# Substitutions in a minibinder against a bacterial nuclear transport factor 2 family protein

Target sequence: MDFESLIKKMTRAAVQGNGSTVVDCFTVDGVYHDVFYGDFTGRNIARMIEDYFHRDGKNFRWDIFDPVEQRNKGYARYVFSYDSRLKNFENKRAIFEGVAICTLSNGKISDYREIATATTGLALMGFPPAKISKFVAREADALVKRPESASHLTTSSTRS

Starting binder: SRIERILKELVKNAKSDEAREAAEFLLQDYKRLRNTIFWDSEADEKEFEEKIRAYRLRFGGSS

Predicted complex (target, then binder):
Amino acid sequence: MDFESLIKKMTRAAVQGNGSTVVDCFTVDGVYHDVFYGDFTGRNIARMIEDYFHRDGKNFRWDIFDPVEQRNKGYARYVFSYDSRLKNFENKRAIFEGVAICTLSNGKISDYREIATATTGLALMGFPPAKISKFVAREADALVKRPESASHLTTSSTRS
Amino acid sequence: SRIERILKELVKNAKSDEAREAAEFLLQDYKRLRNTIFWDSEADEKEFEEKIRAYRLRFGGSS
Repeated sequence: MDFESLIKKMTRAAVQGNGSTVVDCFTVDGVYHDVFYGDFTGRNIARMIEDYFHRDGKNFRWDIFDPVEQRNKGYARYVFSYDSRLKNFENKRAIFEGVAICTLSNGKISDYREIATATTGLALMGFPPAKISKFVAREADALVKRPESASHLTTSSTRS
Repeated sequence: SRIERILKELVKNAKSDEAREAAEFLLQDYKRLRNTIFWDSEADEKEFEEKIRAYRLRFGGSS
């Protein structure tokens, strides 16, 4: 399956709460890196869609724009939105802009990651600034732990 | 936390593979959801208390 069809199938299945179809878009060992819930593989991707996404939100929309694919990489810009089910933020409409970043293998996703405007959605739901700041700190902590960040963190300690 | 300690105890004391797997899922879900920005200590702790009660009803007498 080409990347455009694959990412549109995956995101539509997620909107519909069809966790099994989302998992079918991934390789056996494929990883879904979610900005809010963390990392998931296998059946746990389906549980994340059905029990976390659809626990905390409803009336989802996920529109894909400008899909591009080269070699084993696929990128697509998106707009994602839903109505909150969170107890203190019920029915607030959150909206996010982002870029889906996929590593592909044999017509399936082996790694799904995103760069998203998560804080805009939190702000639209009405999260207080202190909680949004804590989320940013968690995002920063996760980023500095990625192998890709390692040499960036040692630059100041490797002088001379 | 108190809920996490109870869930760990349920995993440890489970008398069947089915009971252990169910307790492990509850523990995994608790730890994952508690670490999200979406966690509400009052409402979500209550929800997990209900899930623990349902677990005990389903697997009662397994201790």

None of these binders has been made or assayed, so every structure and outcome is a prediction.

## Step 1: R32→E and F38→L

This pair ranks worse than the starting design, our initial baseline. In binder helix 2, E32 replaces a like-charge encounter with target R47 by a salt bridge, which looks favorable. In the binder loop, however, L38 reaches target D56 but loses F127, as does neighboring I37. Thinner hydrophobic packing may outweigh the better charge match.

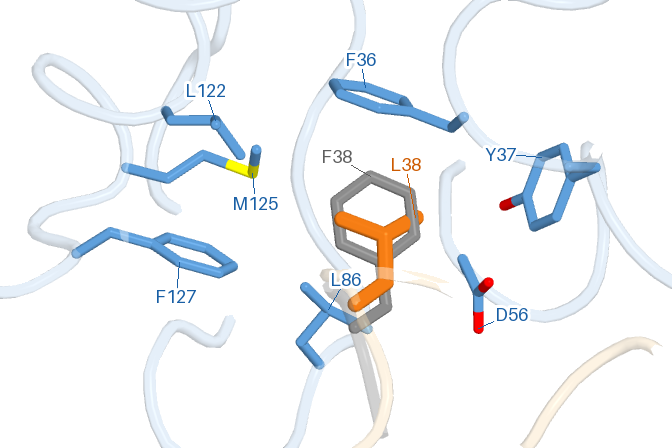
F38→L near target F36, Y37, L86 and F127, with the old side chain gray, the new one orange and target residues blue. Each close-up shows one of several predicted models, with close polar atoms joined by dashes; the description keeps to bonds found in a majority of the models.

## Step 2: F25→W and D40→E

The variant outperforms the baseline in silico and replaces it. W25, in helix 2, touches target R43 as well as R47. In the loop, E40 keeps aspartate's hydrogen bond to target N88, while its extra methylene lets it lie along L86, K87 and N88 and hydrogen-bond to the K87 and N88 backbone. Either substitution could be responsible.

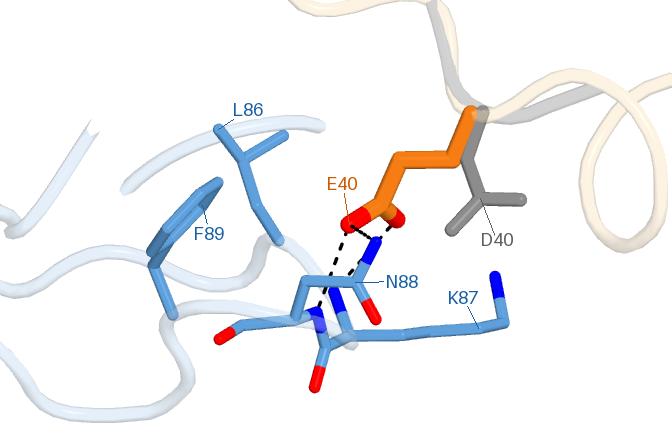
D40→E beside target L86, K87, N88 and F89.

## Step 3: A43→D and D44→W

Together, these helix 3 substitutions rank far worse. D43 gains a salt bridge to target K87, but W44 can only rest against target R55, where aspartate paired with its charge. Binder D29 also loses its bridge to target R47. The new contacts apparently cannot repay those losses.

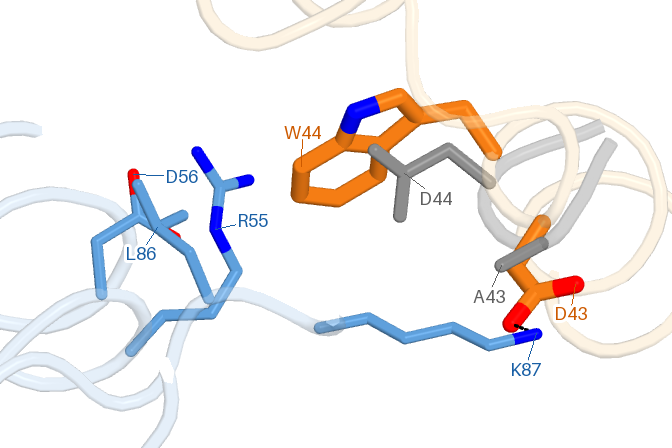
A43→D and D44→W with target R55, D56, L86 and K87.

## Step 4: N35→W and I37→M

The design underperforms badly in silico and cannot be placed reliably on the target. In the baseline, N35 at the end of helix 2 makes a backbone hydrogen bond with target R138, and I37 nestles among target F36, F127, K131 and F135. Flexible methionine may fit less snugly, or tryptophan may crowd the loop.

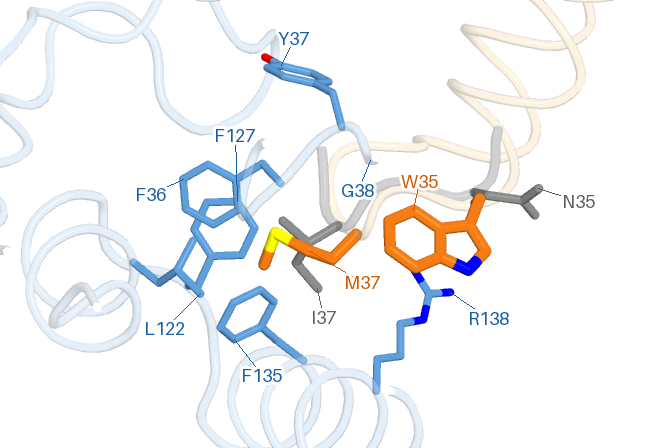
N35→W and I37→M near target F36, F127, F135 and R138.

## Step 5: D29→Y and F38→R

The result ranks far worse, and its binding mode is uncertain. Tyrosine removes the helix 2 carboxylate that engages target R47 and Y52. Arginine puts a charge where F38 meets the largely nonpolar target residues F36, Y37, L86 and F127. Both are plausible mismatches.

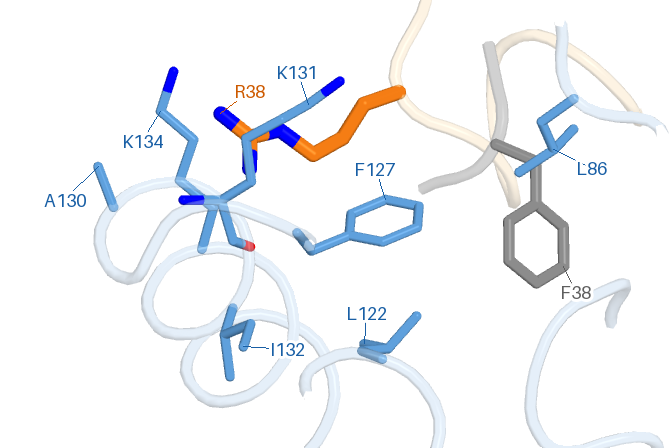
F38→R, overlaid on the earlier design's pose, near target L122, F127 and K131.

## Step 6: I37→Y and E40→W

In silico, this combination underperforms by a wide margin, with no trustworthy docking geometry. Tyrosine may be too large for the hydrophobic site that binder I37 occupies, and tryptophan cannot reproduce the way E40 accepts hydrogen bonds from the target's K87 and N88.

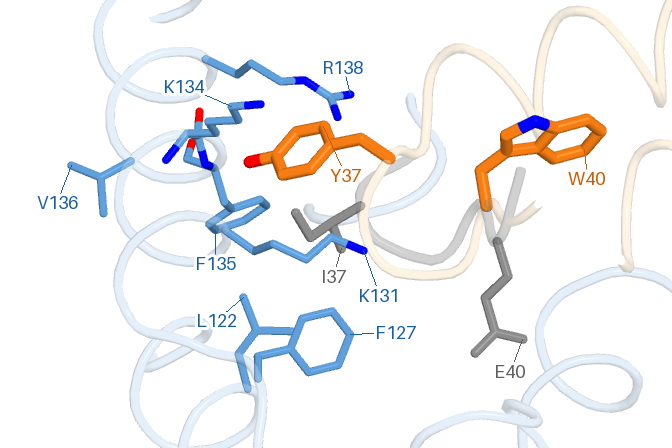
I37→Y and E40→W, superimposed on the earlier pose, near target F127, K131, F135 and R138.

## Step 7: Q28→E and E40→D

The ranking is essentially unchanged, so the baseline stays. In helix 2, Q28 only grazes target N44 and Y52, whereas E28 forms a salt bridge with R47. D40 retains the hydrogen bond to target N88 but gives up glutamate's other contacts. A gain and a loss may cancel, or both may be small.

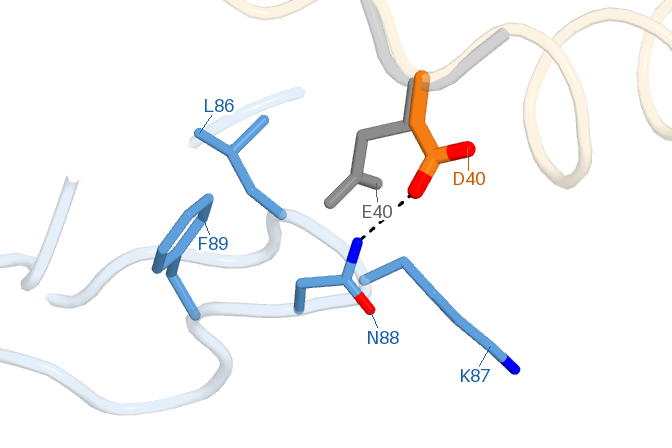
E40→D next to target L86, K87, N88 and F89.

## Step 8: R32→W and F38→W

Two tryptophans leave the design ranking far worse. R32 lies against target F40 and Y52, but W32 merely brushes Y37 and Y52. W38 keeps phenylalanine's hydrophobic partners without adding any, and binder D29 loses its bridge to target R47. The bulkier rings seem to disturb the fit.

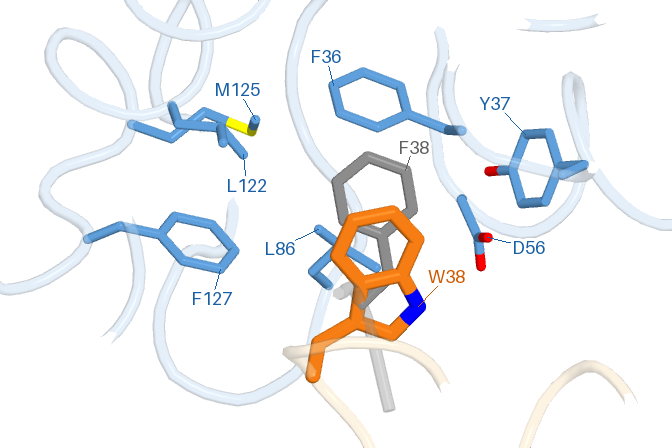
F38→W among target F36, Y37, L86 and F127.

## Step 9: R32→Q and A43→L

This variant substantially underperforms the baseline in silico. Q32 keeps target F40 and hydrogen-bonds to the Y37 backbone, but loses Y52. L43 touches target K87 just as alanine does, while binder E40 lets go of target L86 and K87. Perhaps the larger leucine crowds it out.

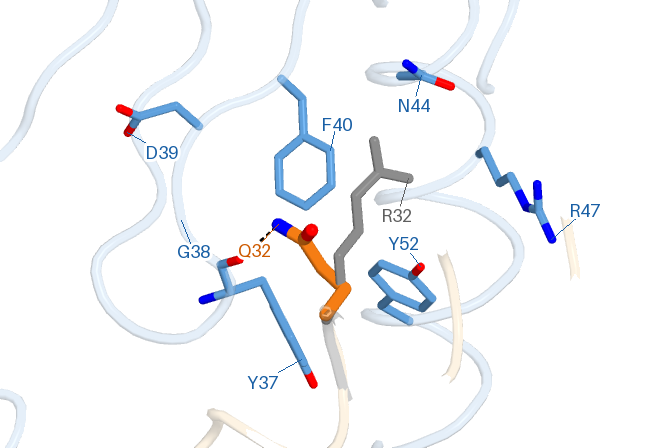
R32→Q with target Y37, F40, R47 and Y52.

## Step 10: W25→A and Q28→M

This pair ranks better and becomes the baseline. A25 gives up target R43 and hardly reaches R47, but M28 now lies against N44 and R47, probably using its flexible nonpolar chain to cover their aliphatic portions. Binder R32 also gains hydrogen bonds to the backbone of target Y37 and D39. A large ring at 25 appears dispensable, at least alongside M28.

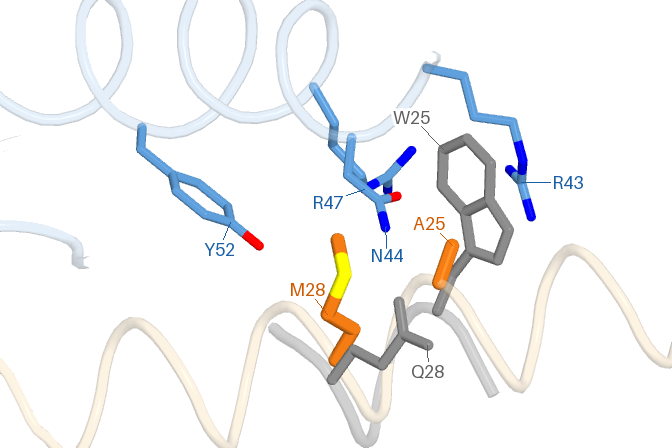
W25→A and Q28→M facing target R43, N44, R47 and Y52.

## Step 11: L33→I and D44→I

With these isoleucines, the design ranks far worse and its placement is unresolved. Baseline L33, in helix 2, contacts target Y37, Y52 and R55, and a beta-branched replacement may suit both that site and the helix less well. I44 also removes a charge partner for target R55.

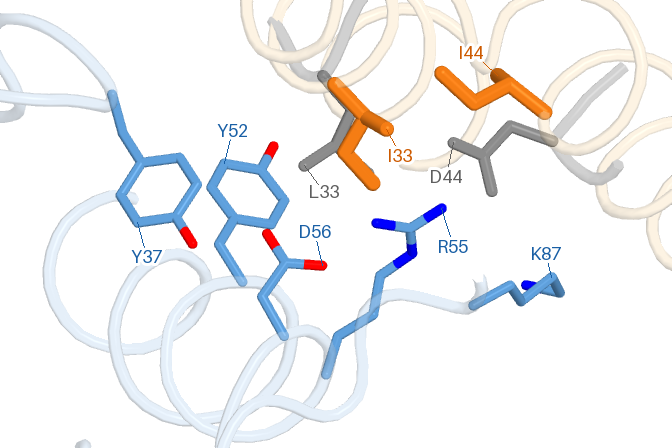
L33→I and D44→I, laid onto the earlier pose, with target Y37, Y52 and R55.

## Step 12: M28→N and E40→M

Here the binder underperforms heavily in silico, yielding no dependable complex. Short, polar asparagine probably cannot match methionine's coverage of target N44 and R47. M40 has reach but lacks the oxygens that hydrogen-bond to target K87 and N88.

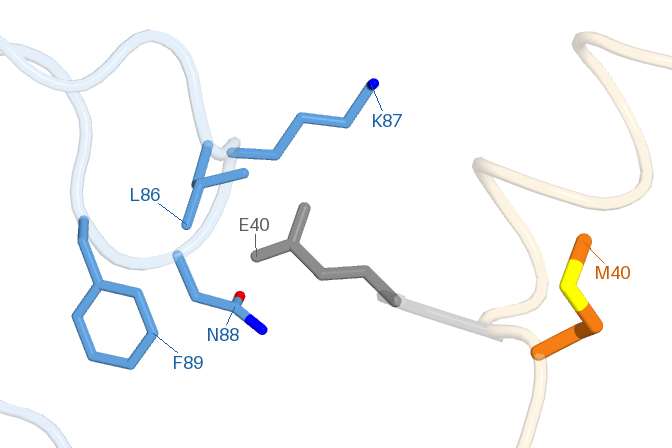
E40→M, mapped onto the earlier pose, beside target L86, K87 and N88.

## Step 13: R32→F and E40→Q

The baseline outperforms this variant by far in silico. F32 preserves contact with target F40 and Y52, but its ring cannot donate hydrogen bonds to the Y37 and D39 backbone. Neutral Q40 still bonds to target N88 and picks up F89, yet loses K87 and the backbone bonds. Similar packing seems insufficient without the polar groups.

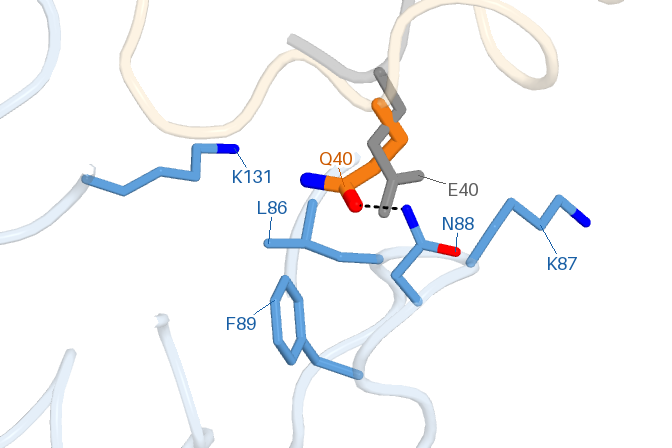
E40→Q near target L86, K87, N88 and F89.

## Step 14: D29→T and E47→L

These substitutions rank far worse. T29 still hydrogen-bonds to target Y52 but cannot form a salt bridge with R47, which binder M28 also releases. In helix 3, L47 drops glutamate's bridge to target R55 and finds no stable partner. Two target arginines each lose an acid, though the costs cannot be separated.

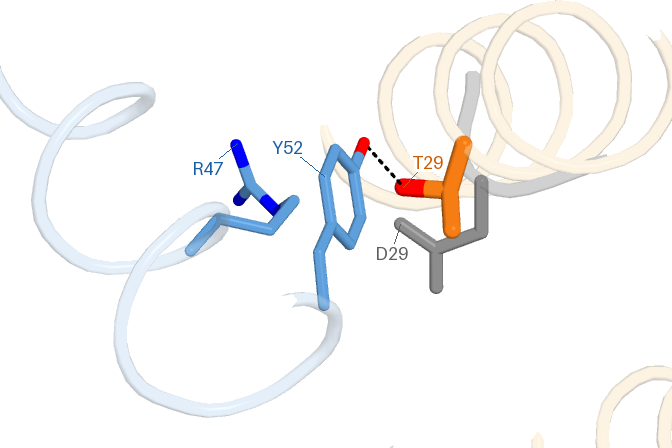
D29→T opposite target R47 and Y52.

## Step 15: L33→I and E40→K

The outcome is a far worse ranking, without a credible bound arrangement. I33 again alters the shape presented to target Y37, Y52 and R55. K40 replaces a hydrogen-bond acceptor with a positive donor beside target K87, which is likely unfavorable.

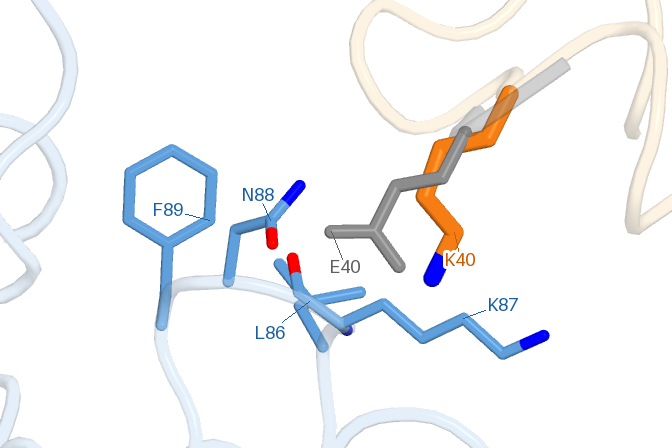
E40→K alongside target L86, K87, N88 and F89.

## Step 16: F38→L and E40→P

This loop variant underperforms severely in silico, and where it would sit is unclear. Leucine offers the target's aromatic patch less surface than phenylalanine does. Proline removes the carboxylate that engages target K87 and N88, and it may also force the loop into another shape.

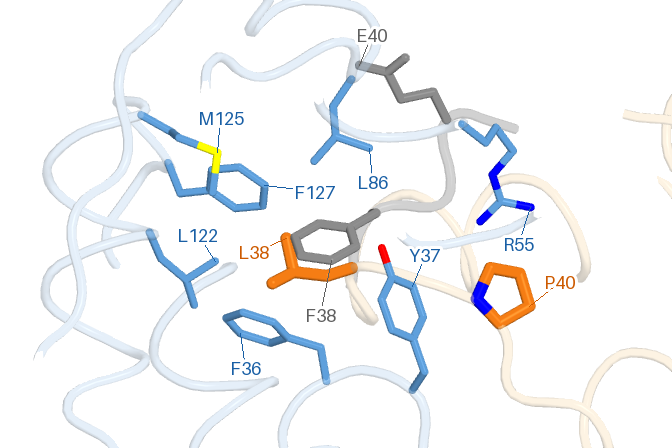
F38→L and E40→P near target F36, Y37, L86 and F127.

## Step 17: S41→P and E47→D

The pair ranks better and is carried forward. The contacts do not explain why: neither serine nor proline at 41 consistently touches the target, and D47 loses the bridge to target R55. Proline might stabilize the start of helix 3, but that is conjecture. Since this bridge can be spared here, D29→T becomes the likelier culprit in step 14.

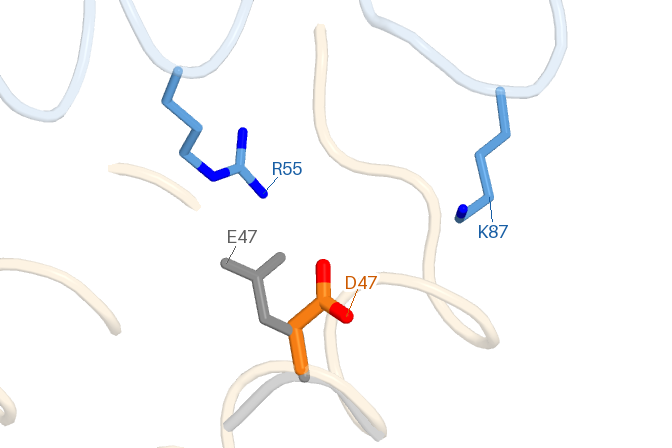
E47→D near target R55 and K87.

## Step 18: D29→W and I37→E

Against the new baseline, this design ranks far worse. W29 touches target Y52 but forfeits the hydrogen bond to it and the bridge to R47. E37 gains a bridge to target R138 and keeps F135, while abandoning F36, L122 and F127. A charge pair looks like poor compensation for that hydrophobic contact.

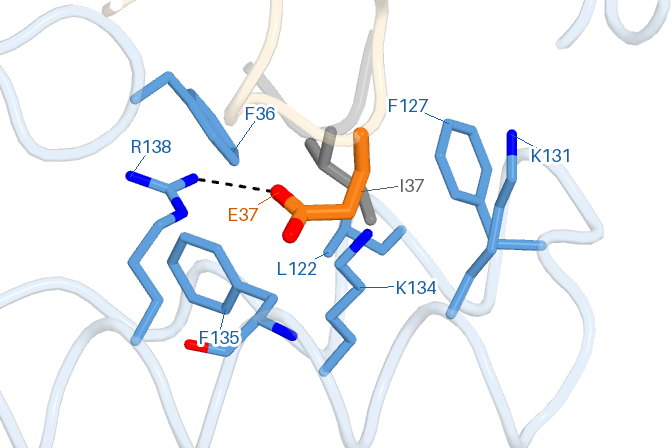
I37→E with target F36, L122, F127, F135 and R138.

## The resulting design

The step 17 design is the best overall. It carries F25→A, Q28→M, D40→E, S41→P and E47→D, ranks far better than the start, and has a confidently predicted interface.

Final binder: SRIERILKELVKNAKSDEAREAAEALLMDYKRLRNTIFWEPEADEKDFEEKIRAYRLRFGGSS

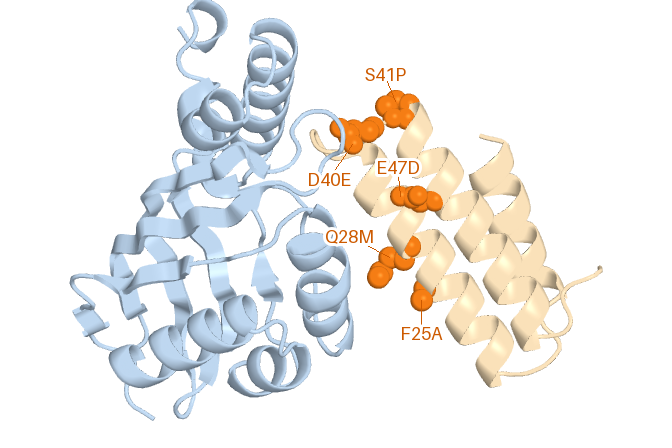
The final complex, with the target pale blue, the binder pale orange and side chains that differ from the start as orange spheres.

## What this target wants from a binder

Substitutions always came in pairs, so preferences at individual positions are inferences. The predictions favor a hydrophobic loop: binder I37 against target F36, L122, F127 and F135, and binder F38 against target F36, Y37, L86 and F127. Binder 40 is best kept acidic for the target loop around N88, with glutamate reaching further than aspartate.

Along helix 2, the favored binder has M28 over target N44 and R47, D29 pairing with target R47 and Y52, and L33 against target Y37, Y52 and R55. Binder R32 both lies against target F40 and Y52 and donates hydrogen bonds to the target backbone. In helix 3, binder D44 supplies the charge partner for target R55, while alanine at 43 fares better than the larger residues tried. Binder positions 25, 41 and 47 have room for change.

The predictions argue against charges or larger rings at binder 37 and 38, beta branching at 33, replacing R32, and removing the acids at 29, 40 or 44. They also discourage trading hydrophobic fit for an extra salt bridge.